Recognition of a lactose-specific EIIA component by a helical minibinder

A methionine projects from a helix of the target, the PTS system lactose-specific EIIA component from Clostridium sp. CAG:1024. Its flexible, sulfur-bearing side chain lies in a largely nonpolar surface, bordered by polar helical residues and a loop. The binder that covers it is a minibinder of 81 residues.

Target sequence: MESTKCMSEEELELVCMEVISNAGEGRAHVYTALDLYLGGEREKAKKELETADGYLQAAHDAQFTKLMAYQLEGGEIKFQLIILHAMDLLMVASAERDMLKHVVMASIKE

Starting binder sequence: MSLENVVLMFLFITQDADIFSFSKGDELSEEDKKKHEELYDKVISLFEEVMELGDNASEELLEEYRNAAKELHDFIKEREQ

Co-folded model of the target and the binder:
């Protein structure tokens, strides 16, 4: 069955806001982890990064399960700039988390 | 599938793959690294073919592209911890 359905602009904005909210929360925890690390609290920084990981995973899952999976099932998504903003925030937050995680884990392994 | 959505899917799946590669790439076996590269290259190749043909891209080609993107995603999902 071929069907050309298109996600409403309202639904698209809600999904993008879900990605933005979760990525932003994850990013806030990454910065908290950085402060903990700089204050010498390495195990607390590691724990905070694990919390950040949960939020970043939720953002990633929302983007896939609600946007790409929709396309895989035959749905269409009209381009909007908020999509790029959501993707940018997720990528930046993920990179910041990965970099700090590498630093924190190296400091524990010595 | 419109060309606009072909591009959007490409952006989604390549971001997914790039995040995975940076985060988990060094932990993969040599076999898995090679498979990831093959799946990624397949998506790129089909994307380029679709974009070159534009409105002339067949539904069969578009299905191949969608399936390649899904295969890459499934590979990544199975290996996330």
């Amino acid at each position: 069955m071929e069907s050309t359905k298109c996600m409403s602009e309202e639904e698209l904005e809600l999904v993008c806001m879900e990605v933005i909210s979760n990525a932003g929360e994850g990013r806030a925890h990454v910065y908290t982890a950085l402060d903990l690390y700089l204050g010498g609290e390495r195990e607390k920084a590691k724990k905070e990064l694990e919390t950040a990981d949960g939020y970043l995973q939720a953002a990633h899952d929302a983007q896939f399960t609600k946007l790409m999976a929709y396309q895989l099932e035959g749905g269409e998504i009209k381009f909007q700039l908020i999509i790029l903003h959501a993707m940018d925030l997720l990528m930046v937050a993920s990179a910041e988390r990965d970099m700090l995680k590498h630093v924190v884990m190296a400091s524990i392994k010595e | 599938m419109s060309l606009e959505n072909v591009v959007l899917m490409f952006l989604f799946i390549t971001q997914d793959a790039d995040i995975f590669s940076f985060s988990k790439g060094d932990e993969l076996s040599e076999e898995d690294k090679k498979k990831h590269e093959e799946l990624y290259d397949k998506v790129i190749s089909l994307f380029e073919e679709v974009m070159e043909l534009g409105d002339n891209a067949s539904e069969e080609l578009l299905e191949e592209y969608r399936n390649a993107a899904k295969e890459l995603h499934d590979f990544i999902k199975e290996r996330e911890q």

All the complexes described here are modelled, and all binding outcomes are predicted from them rather than measured.

The methionine is target M87, and L11, F12 and Q15 of the binder's first helix gather around it. Near the start of that helix, E4 and N5 hydrogen-bond to the target's loop, while the binder's third helix lies against target F64 and L72. Each mutant is made from the best design so far, called the current lead, and compared with it. Residues belong to the binder unless identified as the target's.

If the starting binder is given N5F, it is predicted to bind far less strongly, and the substitution is dropped. The asparagine hydrogen-bonds to target Q71, E76 and the backbone of I77, whereas phenylalanine keeps contact only with target Q71. Nearby S2 and E4 lose their bonds to the loop as well, which suggests that the amide helps hold this whole end of the binder in place.

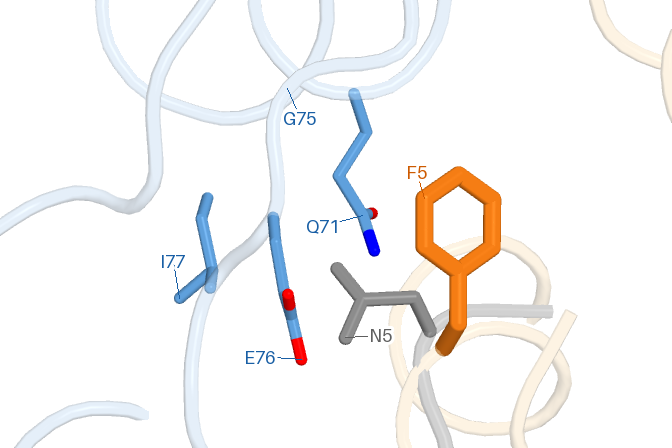
N5F beside target Q71, E76 and I77, with the old side chain in gray, the new one in orange and target residues in blue. Here and below, any dashes link polar atoms that lie close in one sampled model; a bond that most other predictions lack is treated as absent in the text.

With R66K in place, the binder is predicted to outperform the current lead. The arginine, on the third helix, only grazes target Q71 and L72, but lysine settles against that leucine. The charge is unchanged, so the gain plausibly comes from the fit of a slimmer side chain. R66K is carried forward.

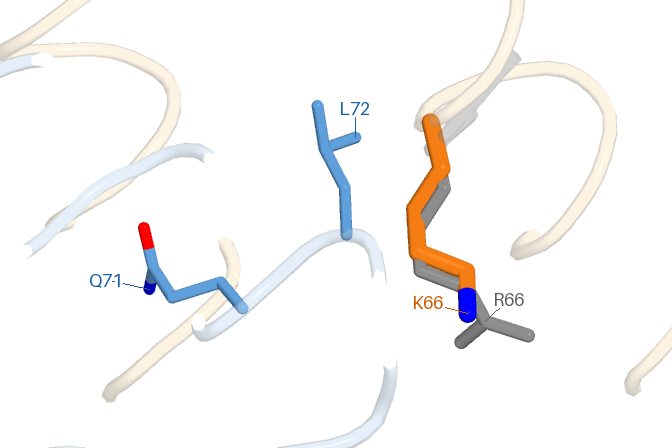
R66K with target Q71 and L72.

In models of the complex, the H73F mutant binds less favorably than the current lead. This third-helix position keeps its contact with target F64 and adds target M68. The extra nonpolar contact does not explain the decline, and the lead keeps its histidine.

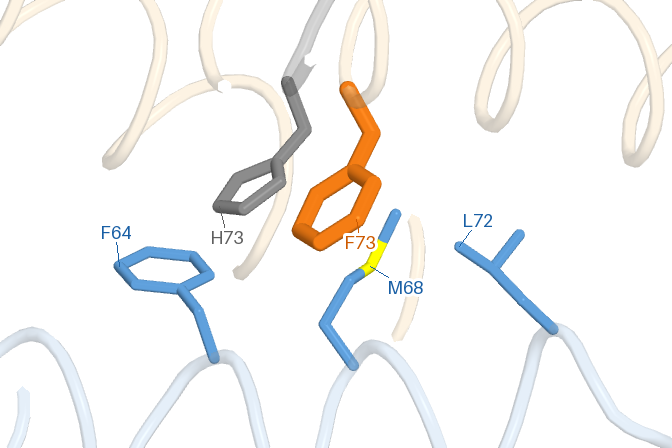
H73F with target F64, M68 and L72.

H73V is likely a setback. Valine touches target F64 and L72, but the surrounding interface shifts: among other changes, M9 leaves target M68 and K70 leaves target L72. A short, branched side chain may seat the helix differently from a flat ring.

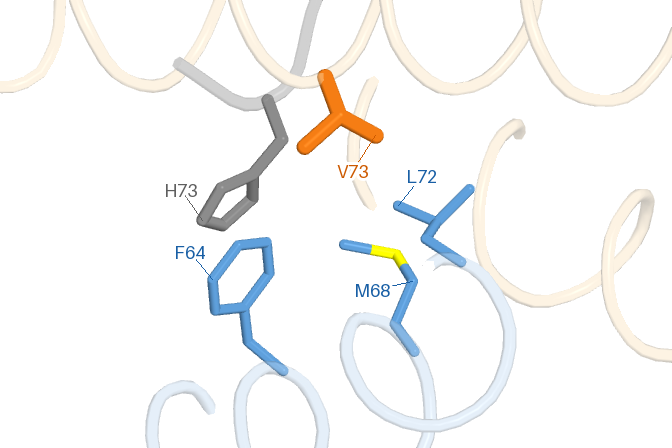
H73V with target F64, M68 and L72.

If the binder carries K70E, it is expected to bind about as strongly as the current lead, which stays in place. Both side chains reach from the third helix to target L72. That contact seems to rely on their hydrocarbon stems, whatever charge lies at the tip.

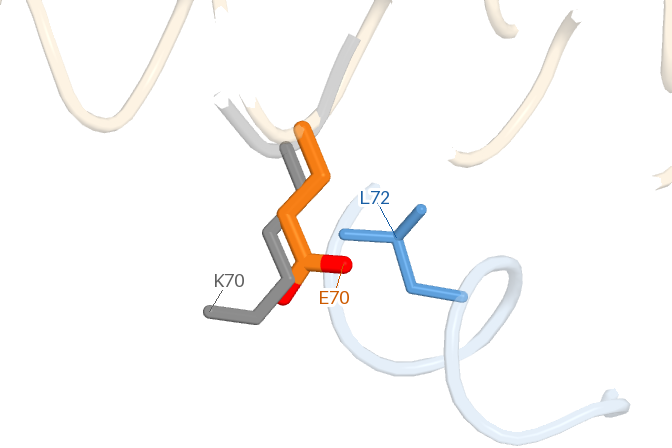
K70E with target L72.

With M9L, L11V, F12L and K66Y together, the binder is predicted to fall far below the current lead. In the first helix, L9 loses target M68 and Q71, and L12 loses target Q71 and I83, although V11 still meets target M87. Y66 only brushes target L72. Thinner packing at the center of the interface is a reasonable explanation, but no single substitution can be blamed.

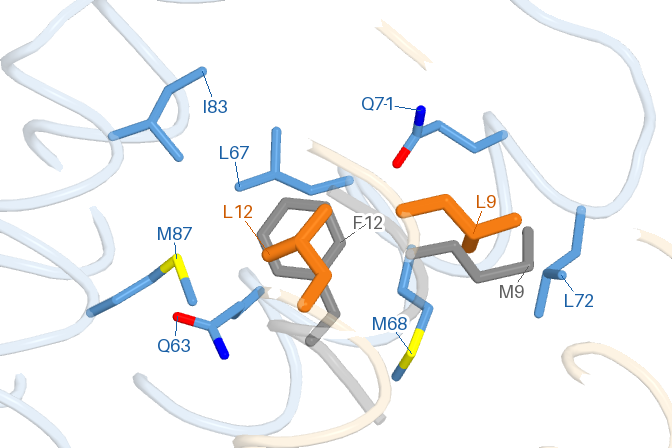
F12L and M9L with target M68, Q71, L72, I83 and M87.

In the computed complex, the mutant bearing L8M, F12Y, I19V and D26S binds far less favorably than the current lead. Contacts disappear along the first helix: M8 loses target I83, Y12 loses target Q71 and I83, V19 keeps only target M91, and S26 has no lasting partner. The tyrosine hydroxyl may be awkward in such nonpolar surroundings, though its effect is not isolated.

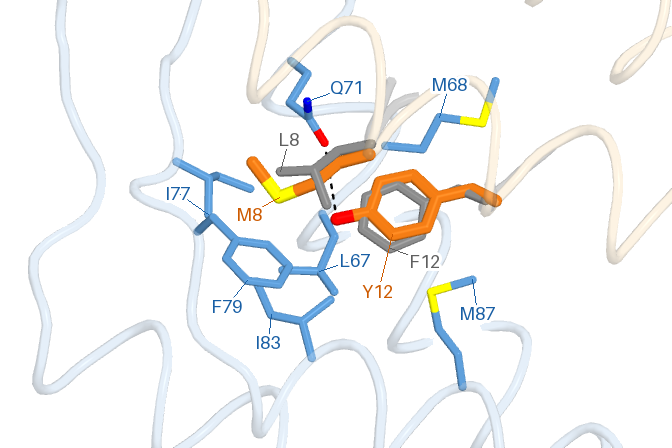
F12Y and L8M with target M68, Q71, I77, F79, I83 and M87.

The combination of L11I, I19V, F22Y and E80S is likely a step backward. I11 loosens its hold on target M87, V19 loses target S94, and Y22 only skims target D98. On the third helix, S80 lacks the glutamate's hydrogen bond to target Q57. Bonds from S2 and N5 to target E76 also vanish, so the cost may be spread over several sites.

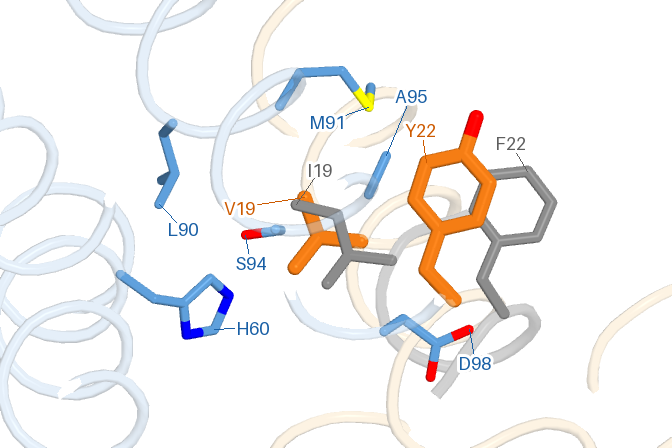
I19V and F22Y with target H60, M91, S94 and D98.

If F22M is introduced alone, binding is predicted to stay about the same. Late in the first helix, the phenylalanine makes only glancing contact with target D98 and H102, while methionine lies against target S94, A95 and D98. Closer contact with this partly polar patch brings no evident benefit, and F22 stays.

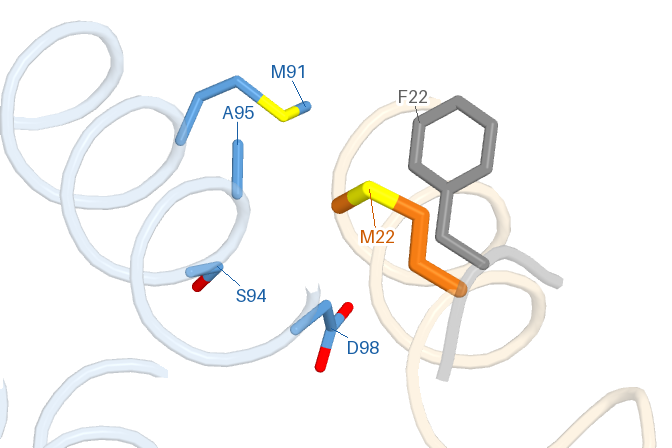
F22M with target M91, S94, A95 and D98.

With D26E in place, the binder roughly matches the current lead in the predictions. The aspartate, at the far end of the first helix, scarcely reaches target H102, and the longer glutamate finds no stable contact. Little is at stake, and the lead is unchanged.

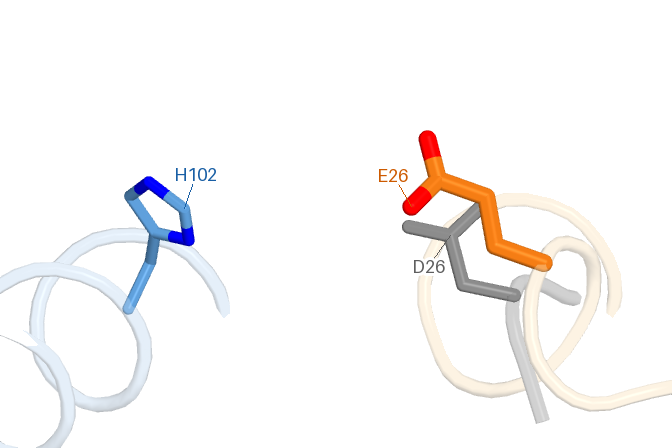
D26E with target H102.

Modelled against the target, the mutant with E4W, M9L, D16V and F22H binds less favorably than the current lead. W4 hydrogen-bonds to the backbone of target I77 instead of target F79, L9 loses target Q71, and H22 remains marginal. V16 touches target H60 but cannot reproduce the aspartate's hydrogen bond to it. Any of these changes could contribute.

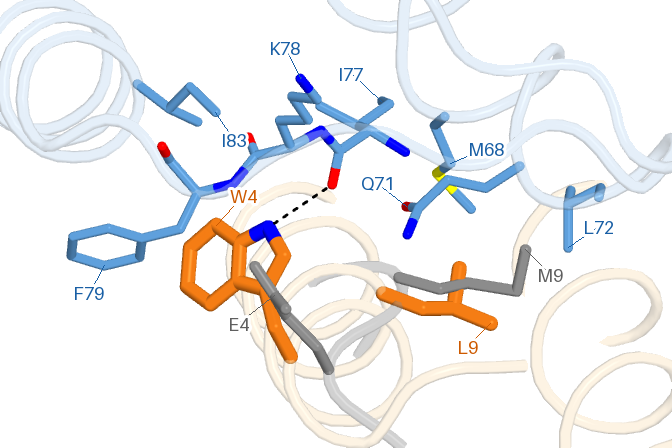
E4W and M9L with target M68, Q71, L72, I77, K78 and F79.

D26N is likely a wash and is not retained. The neutral amide gives up a faint contact with target H102. Together with the glutamate result, this suggests that the current lead depends little on the exact length or charge of this side chain.

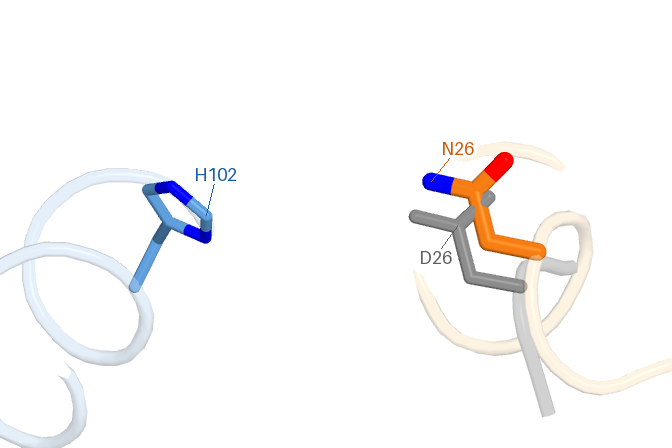
D26N with target H102.

If the binder receives N5Q, Q15N, D16S and H73F, it is predicted to bind more strongly, and all four substitutions enter the current lead. Q5, still an amide, keeps the hydrogen bonds to target Q71 and the backbone of target I77, although the binder's bonds to target E76 are lost. N15 keeps the bond to the backbone of target M87 but releases target Q63. The small hydroxyl side chain of S16 now bonds to both H60 and Q63 of the target, and F73 spreads across target F64, M68, A69 and L72. Since H73F alone is predicted to be unfavorable, its companions appear either to accommodate the ring or to outweigh its cost. The credit belongs to the set.

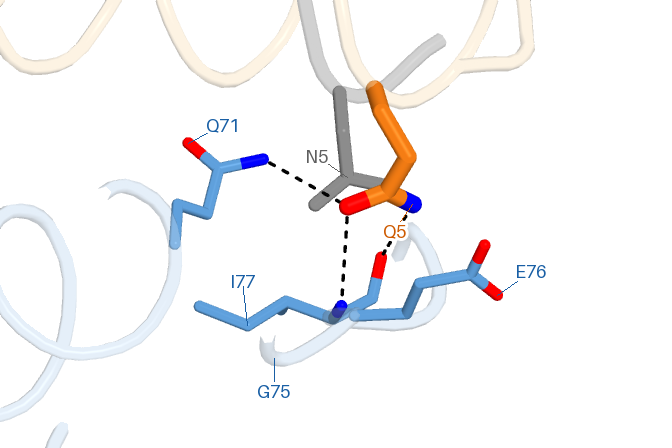
N5Q with target Q71, E76 and I77.

With I13Y, N15I, F22G and K66T in place, the binder is expected to underperform the current lead. Y13 adds contact with target L72, but T66 nearly lets go of it, and I15 cannot hydrogen-bond to the backbone of target M87. In this lead F22 covers target M91, S94, A95 and D98, a patch that glycine all but vacates. Both polar and nonpolar losses may count.

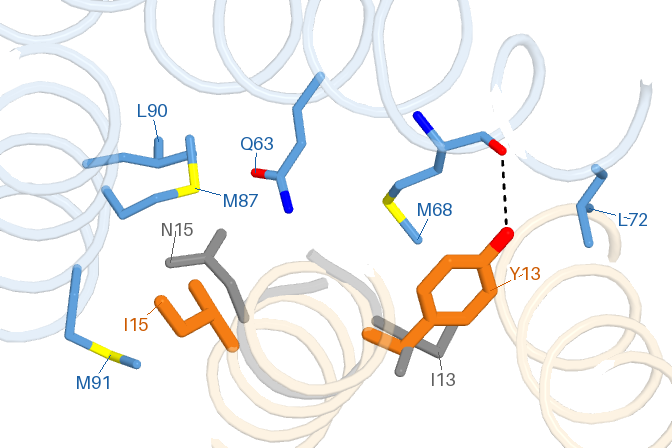
N15I and I13Y with target Q63, M68, L72, M87 and M91.

In the modelled complex, the F22W mutant binds about as favorably as the current lead. Tryptophan covers target M91, A95 and D98 but misses target S94, and N15 parts from target M87. The larger ring offers no apparent advantage, so phenylalanine remains.

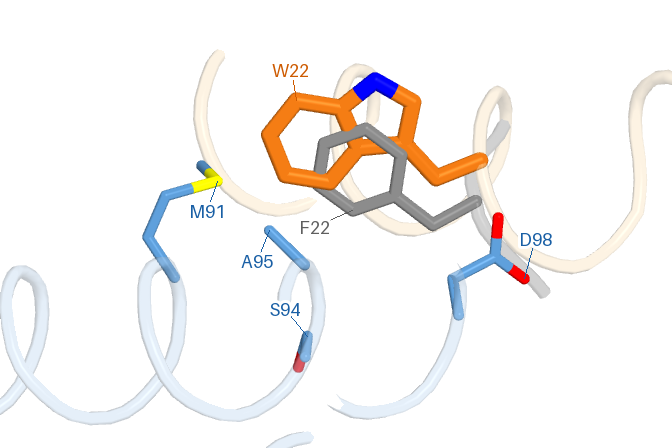
F22W with target M91, S94, A95 and D98.

E38Q is likely to make little difference, and it is not kept. The position lies on the second helix, where neither glutamate nor glutamine makes a persistent contact with the target.

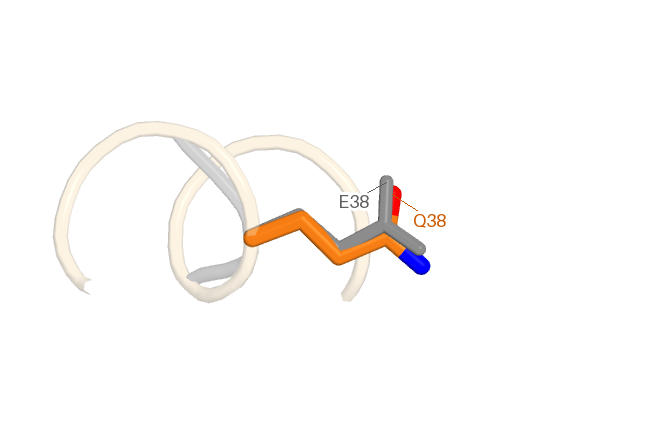
E38Q, with no target residue near enough to be drawn.

If I13L, F22I, S23P and E80I are made together, the binder is predicted to bind less strongly. L13 preserves contact with target M68, and I80 trades a like-charge approach to target D61 for contact with target F64. However, I22 retains only target D98, and P23 loses a slight contact with target R97. Proline lacks a backbone NH and may disturb the first helix, which would fit the loss of the hydrogen bond from D26 to target H102, but its share of the decline is unknown.

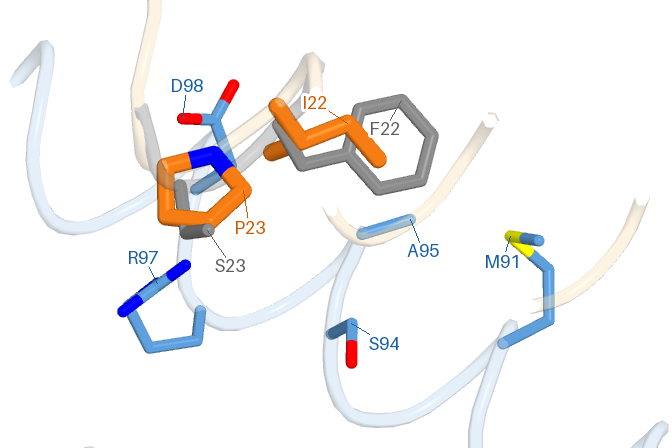
F22I and S23P with target M91, S94, A95, R97 and D98.

With F73L in place, the binder is predicted to fall far short of the current lead. Leucine still meets target F64 and M68 but no longer reaches target A69 and L72. The first helix is affected too, as M9 and F12 lose backbone hydrogen bonds to target Q71 and Q63, respectively. As with valine earlier, an aliphatic group replaces a ring poorly. Shape therefore seems to matter here, with the preferred ring depending on the rest of the binder.

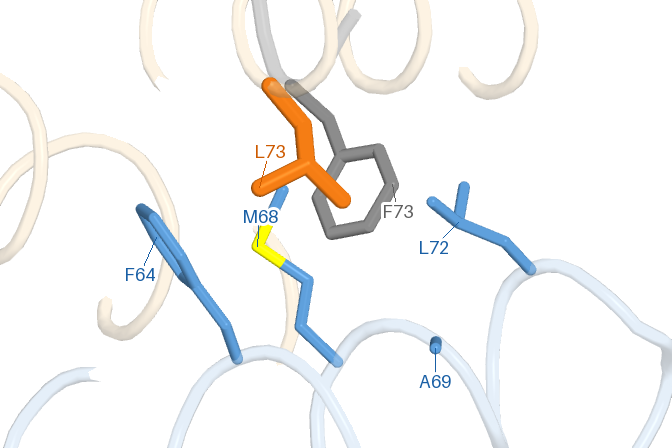
F73L with target F64, M68, A69 and L72.

In models of the complex, the I19V mutant binds more favorably than the current lead and replaces it. Valine, shorter by one carbon, keeps target H60, L90 and S94 while giving up target M91. It may let the first helix sit more comfortably, although the contacts offer no clear explanation. The same substitution appears in two unfavorable combinations above, where its companions or the earlier background may have hidden its value.

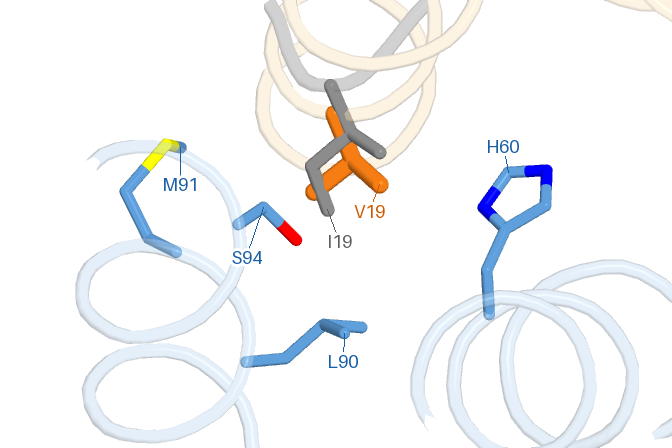
I19V with target H60, L90, M91 and S94.

This mutant is the best design overall. It carries N5Q, Q15N, D16S, I19V, R66K and H73F, and it is predicted to bind far better than the starting binder, through a confidently modelled interface.

Final binder sequence: MSLEQVVLMFLFITNSADVFSFSKGDELSEEDKKKHEELYDKVISLFEEVMELGDNASEELLEEYKNAAKELFDFIKEREQ

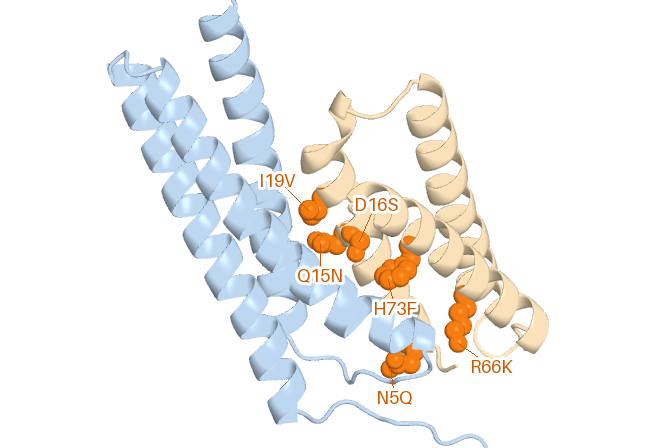
The whole final complex, with the target in pale blue, the binder in pale orange and the side chains that differ from the start as orange spheres.

For this target, the predictions favor a nonpolar face on the binder's first helix, formed by L8, M9, L11, F12 and I13. At its center, phenylalanine at position 12 spans the surface from target M68 to target I83 and M87. Hydrogen-bonding side chains flank this face: an amide at position 5 for target Q71 and the loop backbone, and asparagine and serine at positions 15 and 16, favored as part of a set, around target Q63. Farther along, valine is preferred to isoleucine at position 19, and position 22 accepts phenylalanine, methionine or tryptophan.

On the third helix, the predictions favor lysine at position 66 against target L72, and a ring at position 73 against target F64, with phenylalanine favored there only in company with the changes at positions 5, 15 and 16. The single substitutions tried at positions 26, 38 and 70 offer little. The predictions argue most directly against phenylalanine at position 5 and against valine or leucine at position 73. Less certainly, because the evidence comes from combined substitutions, they also discourage replacing M9 or F12, removing the polar group at position 15 or 16, and putting glycine or proline into the first helix.